# An Antibody Fv Against a Bacterial DUF4248 Domain-Containing Protein

Target sequence: MEMRTYTKSELARLYFPMLDADLAMRKLRRWIKQNPALDEALSLCHVSKNADFYSRKQVSLIVEYFDEP

Starting Fv: VH: EVQLQESGAELMKPGASVKISCKATGYTYVVYIDEWIKQRPGHSLEWIGEILVIFNVKYYNEKVKGKVTFTADASSNTAYMQLSSLTSEDSAVYYCARRSLDDYYWGQGTTLTVSS VL: DIELTQSPATLSVTPGDSVSLSCRASQSVSESLHWYQQKSHESPRLLIKYADELESGIPSRFSGSGSGTDFTLSINSVETEDFGVYFCQQVFDWPETFGGGTKLDIK

Backbone model:
């Protein structure tokens, strides 16, 4: 996959292509929440919590932790 | 309150290697990023890179790849930056910084002088 | 690499003047921009986080604004202790980068 900024919906659909966008996003959020150290590390990437995207830094951490979709 | 204490000034010869330390004291988080920044006299700040210590994930500025190595010792709460194959262009003040939830602290700087 | 261009390079002011310092990014950095003050022989001091969030302990005469590519640091009624160099830093993407700085001289 290309390392770039993704909308949260885009990235979730890559990990869970057989789920609709809402279900995919909820599942990815649950995976992150189940790993509190990753969740905290994502908050250190200088992106607003209200953003509807993951920055390239955040995508890189997610891919490092969960492997490529 | 977190304080970052860097190792003392270094005078080195070209071709040598040096290891600069950055010791954190006070309360600290389990999840944090240690960063290193270079400043040559009369110049702006240059980001060298960072380490997300809990996962041992490192990012280096491409301009310093092959010259710089980050390590960390969590038991002593100390980060290290090693510079190899020193040249006069490595003469600068080197800052460490730590970013955690709600906190962003800088060390006092380590002056490195490389002279023949 | 995302370039940050600060202007002016040097600004001379009388205490009590209000000033604005500019930082322009070569591409969008969203709100991921910090401002620092550095005095001679000291480490940088964080003033503003995320474009507009004042750091704890920093006087309220400092403020930040902007998003995307154009950012401003404002100092209302400059005091003699504000003398120094001001840097912006983008923290949006790797490598993080700093502007060239604006030197604020008190006259």
């Amino acid at each position: 996959m290309e390392m770039r900024t993704y909308t949260k919906s885009e990235l979730a659909r890559l990990y869970f292509p057989m789920l609709d966008a809402d279900l995919a996003m909820r599942k990815l959020r649950r995976w992150i929440k189940q790993n509190p150290a990753l969740d905290e590390a994502l908050s250190l990437c200088h992106v607003s919590k209200n953003a509807d995207f993951y920055s390239r830094k955040q995508v890189s951490l997610i891919v490092e932790y969960f492997d490529e979709p | 309150e977190v304080q970052l204490q860097e190792s003392g000034a270094e005078l080195m010869k070209p071709g040598a290697s040096v290891k600069i330390s950055c010791k954190a004291t006070g309360y600290t988080y389990v999840v944090y990023i240690d960063e290193w920044i270079k400043q040559r006299p009369g110049h702006s700040l240059e980001w060298i890179g960072e380490i997300l210590v809990i996962f041992n994930v490192k990012y280096y500025n491409e301009k310093v790849k092959g010259k710089v190595t980050f390590t960390a010792d969590a038991s002593s709460n100390t980060a290290y930056m090693q510079l190899s194959s020193l040249t006069s262009e490595d003469s600068a003040v080197y800052y460490c910084a730590r970013r955690s939830l709600d906190d962003y602290y800088w060390g006092q700087g380590t002056t490195l002088t490389v002279s023949s | 690499d995302i370039e940050l261009t600060q202007s002016p390079a040097t600004l001379s002011v009388t205490p009590g003047d209000s000033v604005s310092l500019s930082c322009r990014a070569s591409q969008s950095v969203s709100e991921s921009l910090h401002w620092y003050q550095q005095k001679s022989h000291e480490s940088p001091r964080l003033l503003i986080k995320y474009a507009d969030e004042l750091e704890s302990g920093i006087p309220s005469r400092f403020s930040g604004s902007g998003s995307g590519t154009d950012f401003t640091l404002s100092i209302n009624s400059v005091e003699t202790e504000d003398f120094g160099v001001y840097f912006c830093q983008q923290v949006f993407d790797w490598p993080e980068t700093f502007g060239g700085g604006t030197k604020l001289d008190i006259k």

The site comprised helical target residues, including Ala37, Ala41, Leu44, Arg56, Lys57 and Leu61, and loop residues such as His46 and Phe53. Numbering runs sequentially along each chain, without an antibody numbering scheme. All structures and binding outcomes were computed, not measured. Each design was built from and compared with the best so far, the incumbent.

## Heavy Tyr29→Leu + heavy Leu101→Gln + light Val91→Gly

These mutations were predicted to be beneficial and became the incumbent. Light Gly91 gave up valine's contact with target His46 but kept the backbone hydrogen bond to target Lys57. Light Glu96 gained a hydrogen bond to His46, perhaps using the vacated space. Both heavy positions were peripheral.

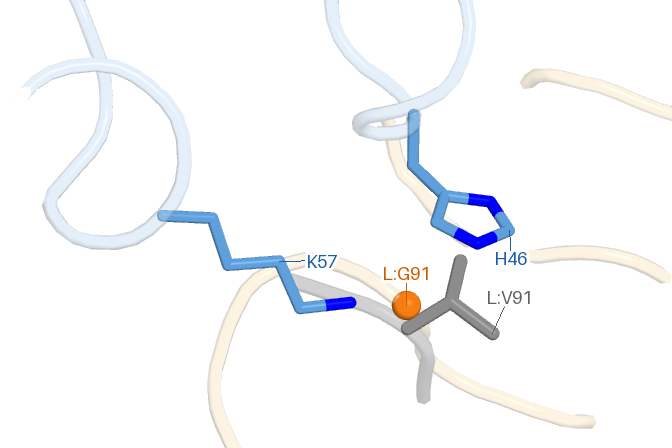
Light Val91→Gly beside target His46 and Lys57, with the old side chain gray, the new orange and target residues blue. Each close-up shows one of several predicted models, with close polar atoms joined by dashes; the discussion ignores those that don't recur across predictions.

## Heavy Ile33→Thr + heavy Leu52→Asn

This pair ranked far lower. Heavy Ile33 had rested against target Leu44, and heavy Leu52 against target Ala41 and Leu61. Their polar replacements only grazed the surface, probably leaving this hydrophobic patch poorly covered despite new polar contacts elsewhere.

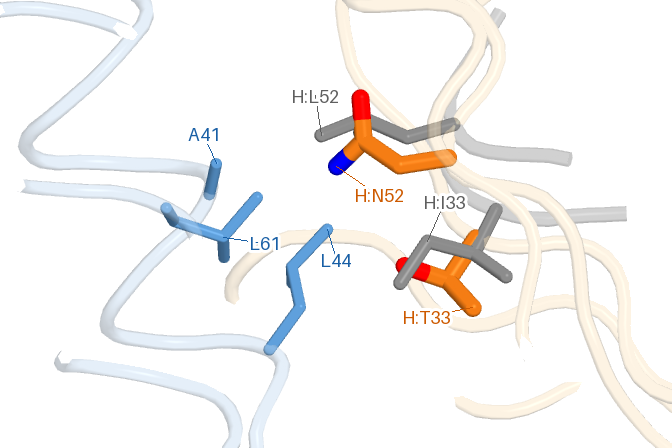
Heavy Leu52→Asn and Ile33→Thr with target Ala41, Leu44 and Leu61.

## Heavy Ile33→Leu + heavy Ser100→Val

The design was expected to reduce affinity. Heavy Leu33 still met target Leu44, which heavy Val100, like serine, scarcely reached. Light Ser32 lost its packing against target His46, but other contacts formed, leaving no clear explanation.

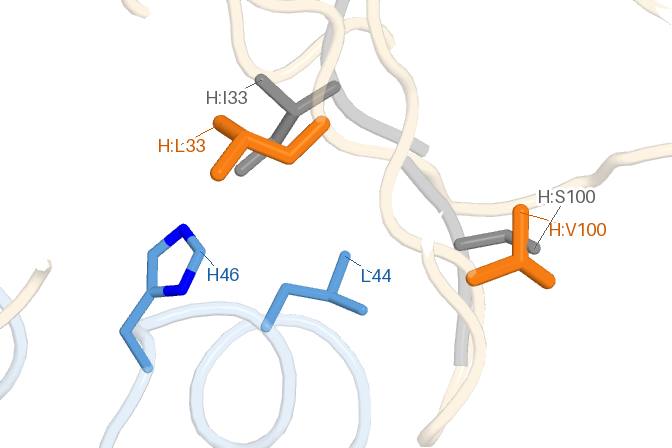
Heavy Ile33→Leu and Ser100→Val with target Leu44 and His46.

## Heavy Ile54→Val + heavy Gln101→Leu

These mutations were predicted to be neutral, and the incumbent stayed. Heavy position 54 lost a marginal contact with target Ala37, while leucine at heavy 101 skimmed target Glu40, Ser43 and Leu44 as glutamine had.

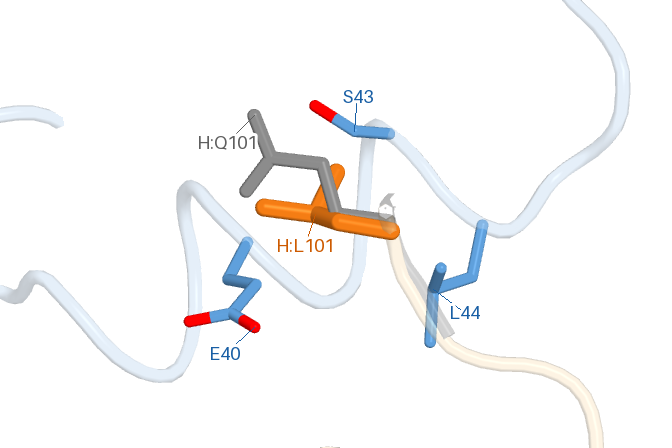
Heavy Gln101→Leu near target Glu40, Ser43 and Leu44.

## Heavy Gln101→Leu + light Gly91→Val

This double reversion was computed to be unfavorable. Heavy Leu101 settled against target Glu40 and Leu44. Light Val91 regained contact with target His46, which lost its hydrogen bond to light Glu96 and its packing with light Ser32. Since Leu101 had been tolerated in the preceding design, crowding by valine was the likelier cause.

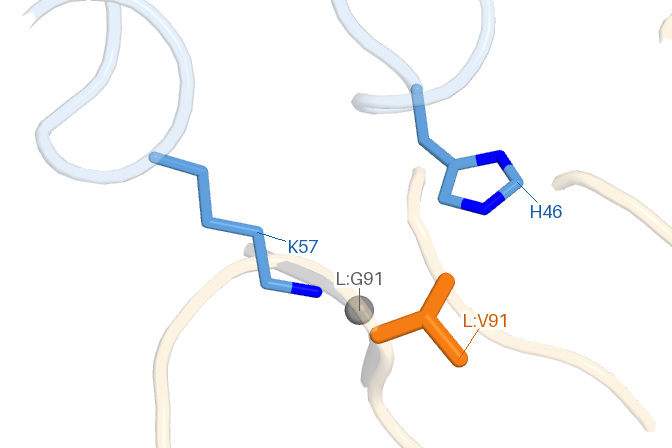
Light Gly91→Val beside target His46 and Lys57.

## Light Val29→Ile + light Gly91→Lys + light Glu96→Asp

Together these were predicted to impair binding. Light Lys91 lay against target His46, bringing bulk and positive charge near target Lys57, a plausible liability. Light Asp96 kept the salt bridge to Lys57 but lost the hydrogen bond to His46. Light position 29 made no lasting contact either way.

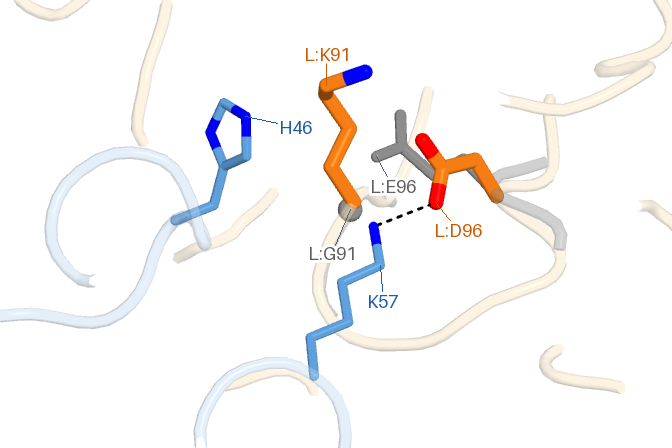
Light Gly91→Lys and Glu96→Asp with target His46 and Lys57.

## Light Ser32→Tyr + light Phe92→Ser

The pair was predicted to be strongly deleterious. Light Tyr32 spread across target His46 and Val47, exchanging serine's hydrogen bond to the His46 backbone for one to the backbone of target Ser48. Light Ser92 lost phenylalanine's aromatic contact with target Phe53. Either change could have been costly.

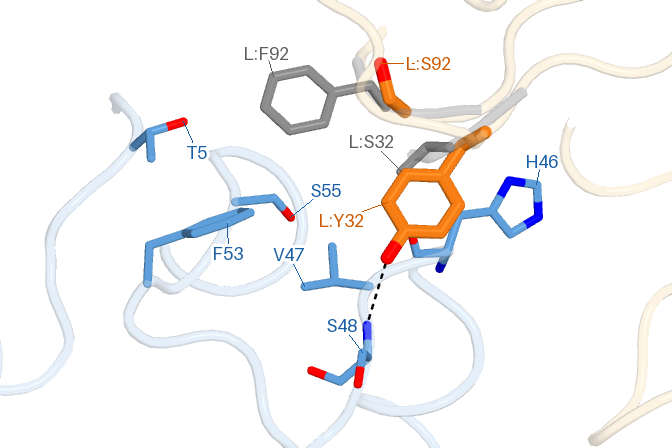
Light Ser32→Tyr and Phe92→Ser with target residues including His46, Val47, Ser48 and Phe53.

## Light Asp93→Asn + light Glu96→Gly

This design ranked far lower, and no reliable complex was predicted. Light Asp93 had formed a salt bridge with target Arg56, while light Glu96 had engaged target Lys57 and His46. Removing both carboxylates presumably left this basic patch without adequate partners.

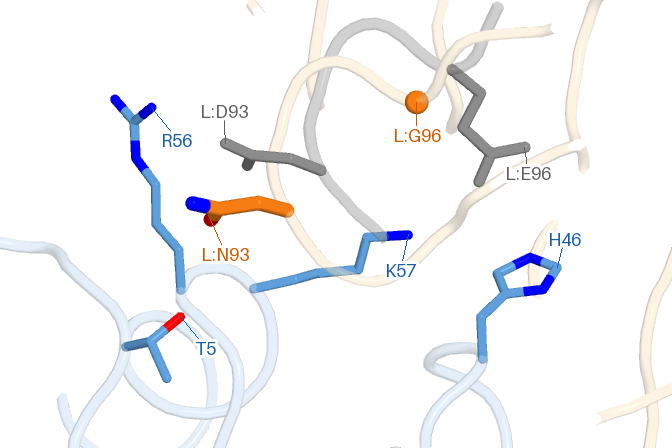
Light Asp93→Asn and Glu96→Gly with target Thr5, His46, Arg56 and Lys57.

## Heavy Tyr59→Trp + light Glu96→Asp

The combination was expected to enhance affinity and became the incumbent. Heavy Tyr59 had made no stable contact, whereas the larger tryptophan lay against target Lys57 and hydrogen-bonded to target Ser60. Light Asp96 retained its salt bridge to Lys57, and heavy Glu50 added another. Fuller enclosure of the lysine may have outweighed the hydrogen bonds lost at target His46 and Lys57.

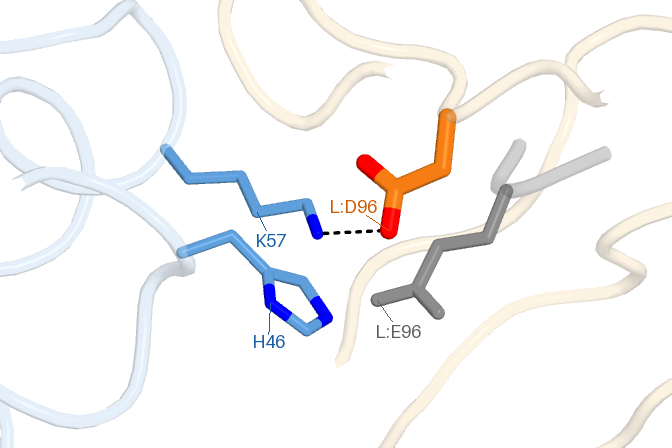
Light Glu96→Asp with target His46 and Lys57.

## Heavy Trp59→Phe + heavy Gln101→Arg

These mutations were computed to be unfavorable. Heavy Phe59 touched target Lys57, Ser60 and Leu61 but, lacking the indole NH, could not hydrogen-bond to Ser60. Heavy Arg101 gained a salt bridge to target Glu40, although such pairs often contribute little at an interface's rim.

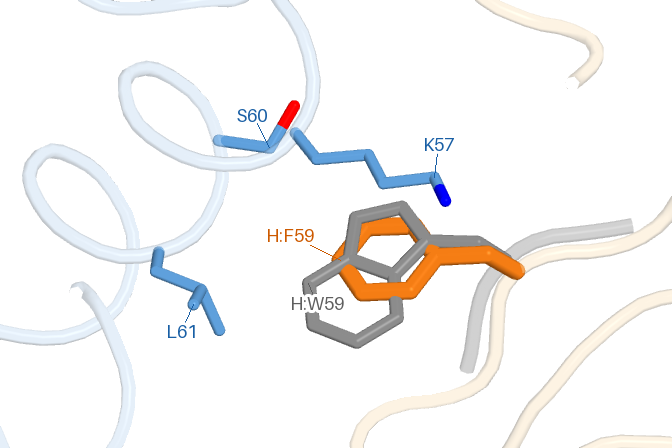
Heavy Trp59→Phe with target Lys57, Ser60 and Leu61.

## Heavy Val31→Lys + heavy Ile33→Arg

This pair was predicted to impair binding severely, and its placement on the target was uncertain. Heavy Val31 had covered target Ala37, Glu40 and Ala41, and heavy Ile33 had met target Leu44. Long, charged side chains probably fitted this largely nonpolar face poorly.

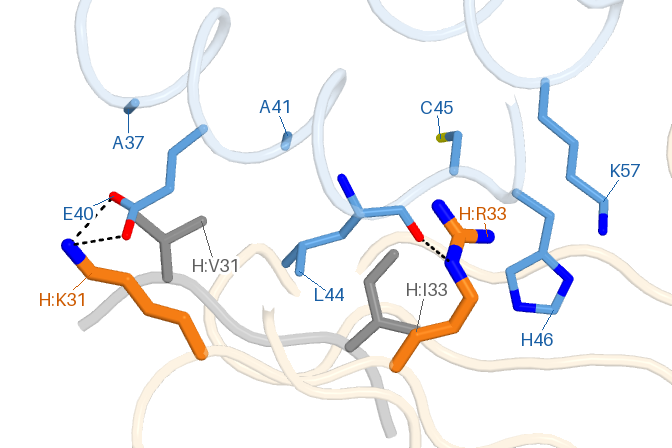
Heavy Val31→Lys and Ile33→Arg with target residues including Ala37, Glu40, Ala41 and Leu44.

## Heavy Gln101→Leu + light Ser30→Phe

This design ranked higher and became the incumbent. Light Phe30 replaced serine against target Phe53, offering a broader aromatic surface, and light Asp93 drew closer to target Arg56. Heavy Leu101 remained marginal, as in the earlier neutral design, so phenylalanine was the more probable contributor.

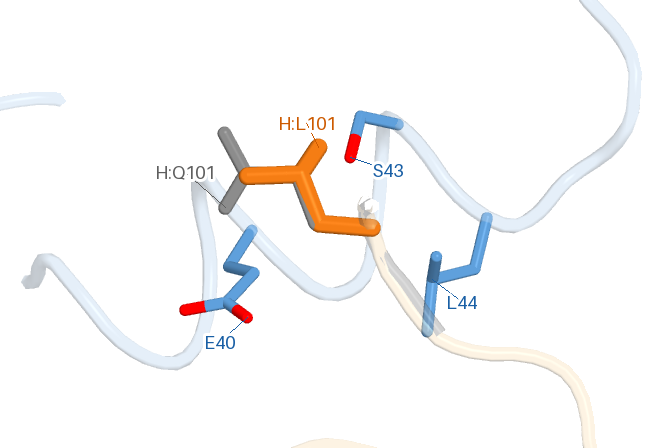
Heavy Gln101→Leu beside target Glu40, Ser43 and Leu44.

## Heavy Glu50→Trp + heavy Arg99→Thr + light His34→Gly

The mutations were expected to reduce affinity sharply. Heavy Trp50 traded the salt bridge with target Lys57 for contact with target Leu61. Heavy Arg99 had hydrogen-bonded to target His46 and the Leu44 backbone, whereas threonine made only a backbone bond with His46. Light Gly34 lost histidine's hydrogen bond to His46. The binding geometry shifted, suggesting that this polar network had helped position the Fv.

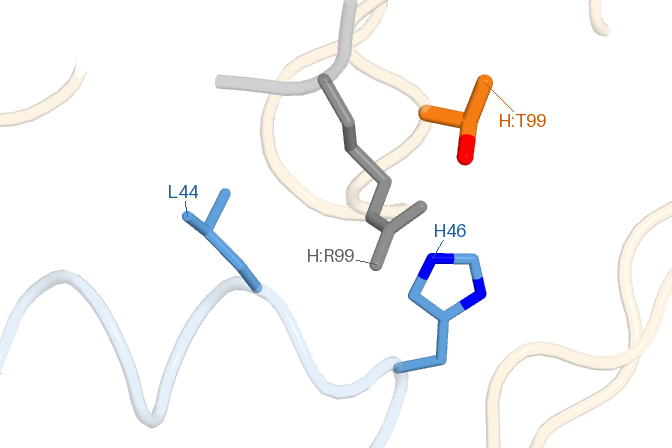
Heavy Arg99→Thr with target Leu44 and His46.

## Heavy Ile33→Ala + light Asp93→Ala + light Asp96→Arg

This combination was computed to be highly unfavorable, with no dependable binding mode. The alanines removed the side chains that had met target Leu44 and Arg56. Light Arg96 reversed the charge that had paired with target Lys57, probably adding repulsion.

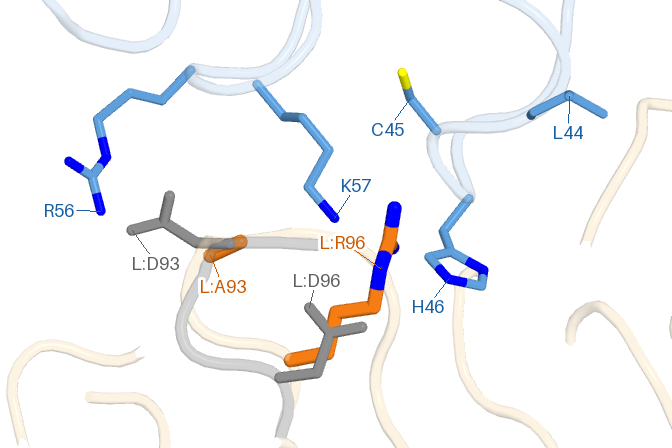
Light Asp96→Arg and Asp93→Ala, overlaid on the incumbent's pose, with target residues including His46, Arg56 and Lys57.

## Heavy Ser100→Phe + light Trp94→Gln

A strongly deleterious effect was predicted for this pair. Light Trp94 had lain along target Arg56 and Lys57, with a backbone hydrogen bond to Arg56, while glutamine only brushed them. Heavy Phe100 remained at the fringe of target Leu44. Loss of the indole was a plausible cause, though it was not isolated.

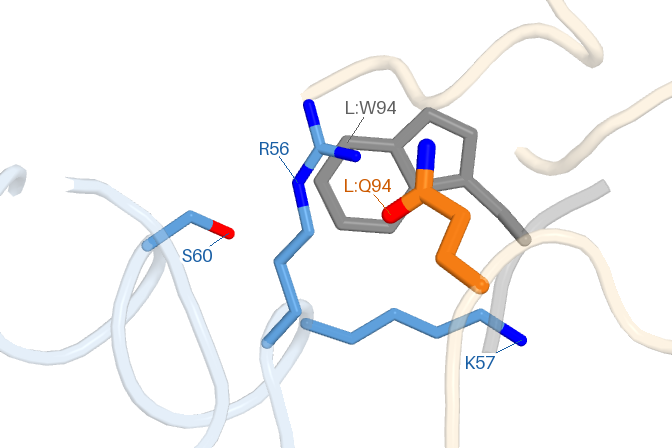
Light Trp94→Gln with target Arg56, Lys57 and Ser60.

## The best design

The last incumbent carried heavy Tyr29→Leu + heavy Tyr59→Trp + light Ser30→Phe + light Val91→Gly + light Glu96→Asp. It ranked far above the starting Fv, with a confidently predicted interface.

Final Fv: VH: EVQLQESGAELMKPGASVKISCKATGYTLVVYIDEWIKQRPGHSLEWIGEILVIFNVKWYNEKVKGKVTFTADASSNTAYMQLSSLTSEDSAVYYCARRSLDDYYWGQGTTLTVSS VL: DIELTQSPATLSVTPGDSVSLSCRASQSVFESLHWYQQKSHESPRLLIKYADELESGIPSRFSGSGSGTDFTLSINSVETEDFGVYFCQQGFDWPDTFGGGTKLDIK

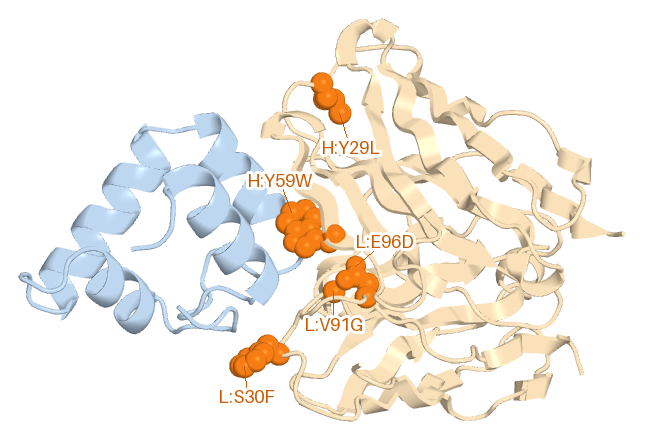
The final complex, with the target pale blue, the binder pale orange and side chains differing from the start as orange spheres.

## What the predictions favored

On the target's helical face, the predictions favored nonpolar cover from heavy Val31, Ile33 and Leu52, alongside the unvaried heavy Phe55. Target Arg56 and Lys57 were best matched by carboxylates at light 93, light 96 and heavy 50, flanked by tryptophans at light 94 and heavy 59. Target Phe53 suited aromatic partners at light 30 and 92. Around target His46, the preferred arrangement combined hydrogen bonds from heavy Arg99, light Ser32 and light His34 with glycine at light 91.

Because mutations came in groups, these individual preferences remained inferences. The predictions argued against polar or charged residues on the hydrophobic face, bulk at light 91, loss of the aromatic contacts, and removal or reversal of the negative charges facing target Arg56 and Lys57.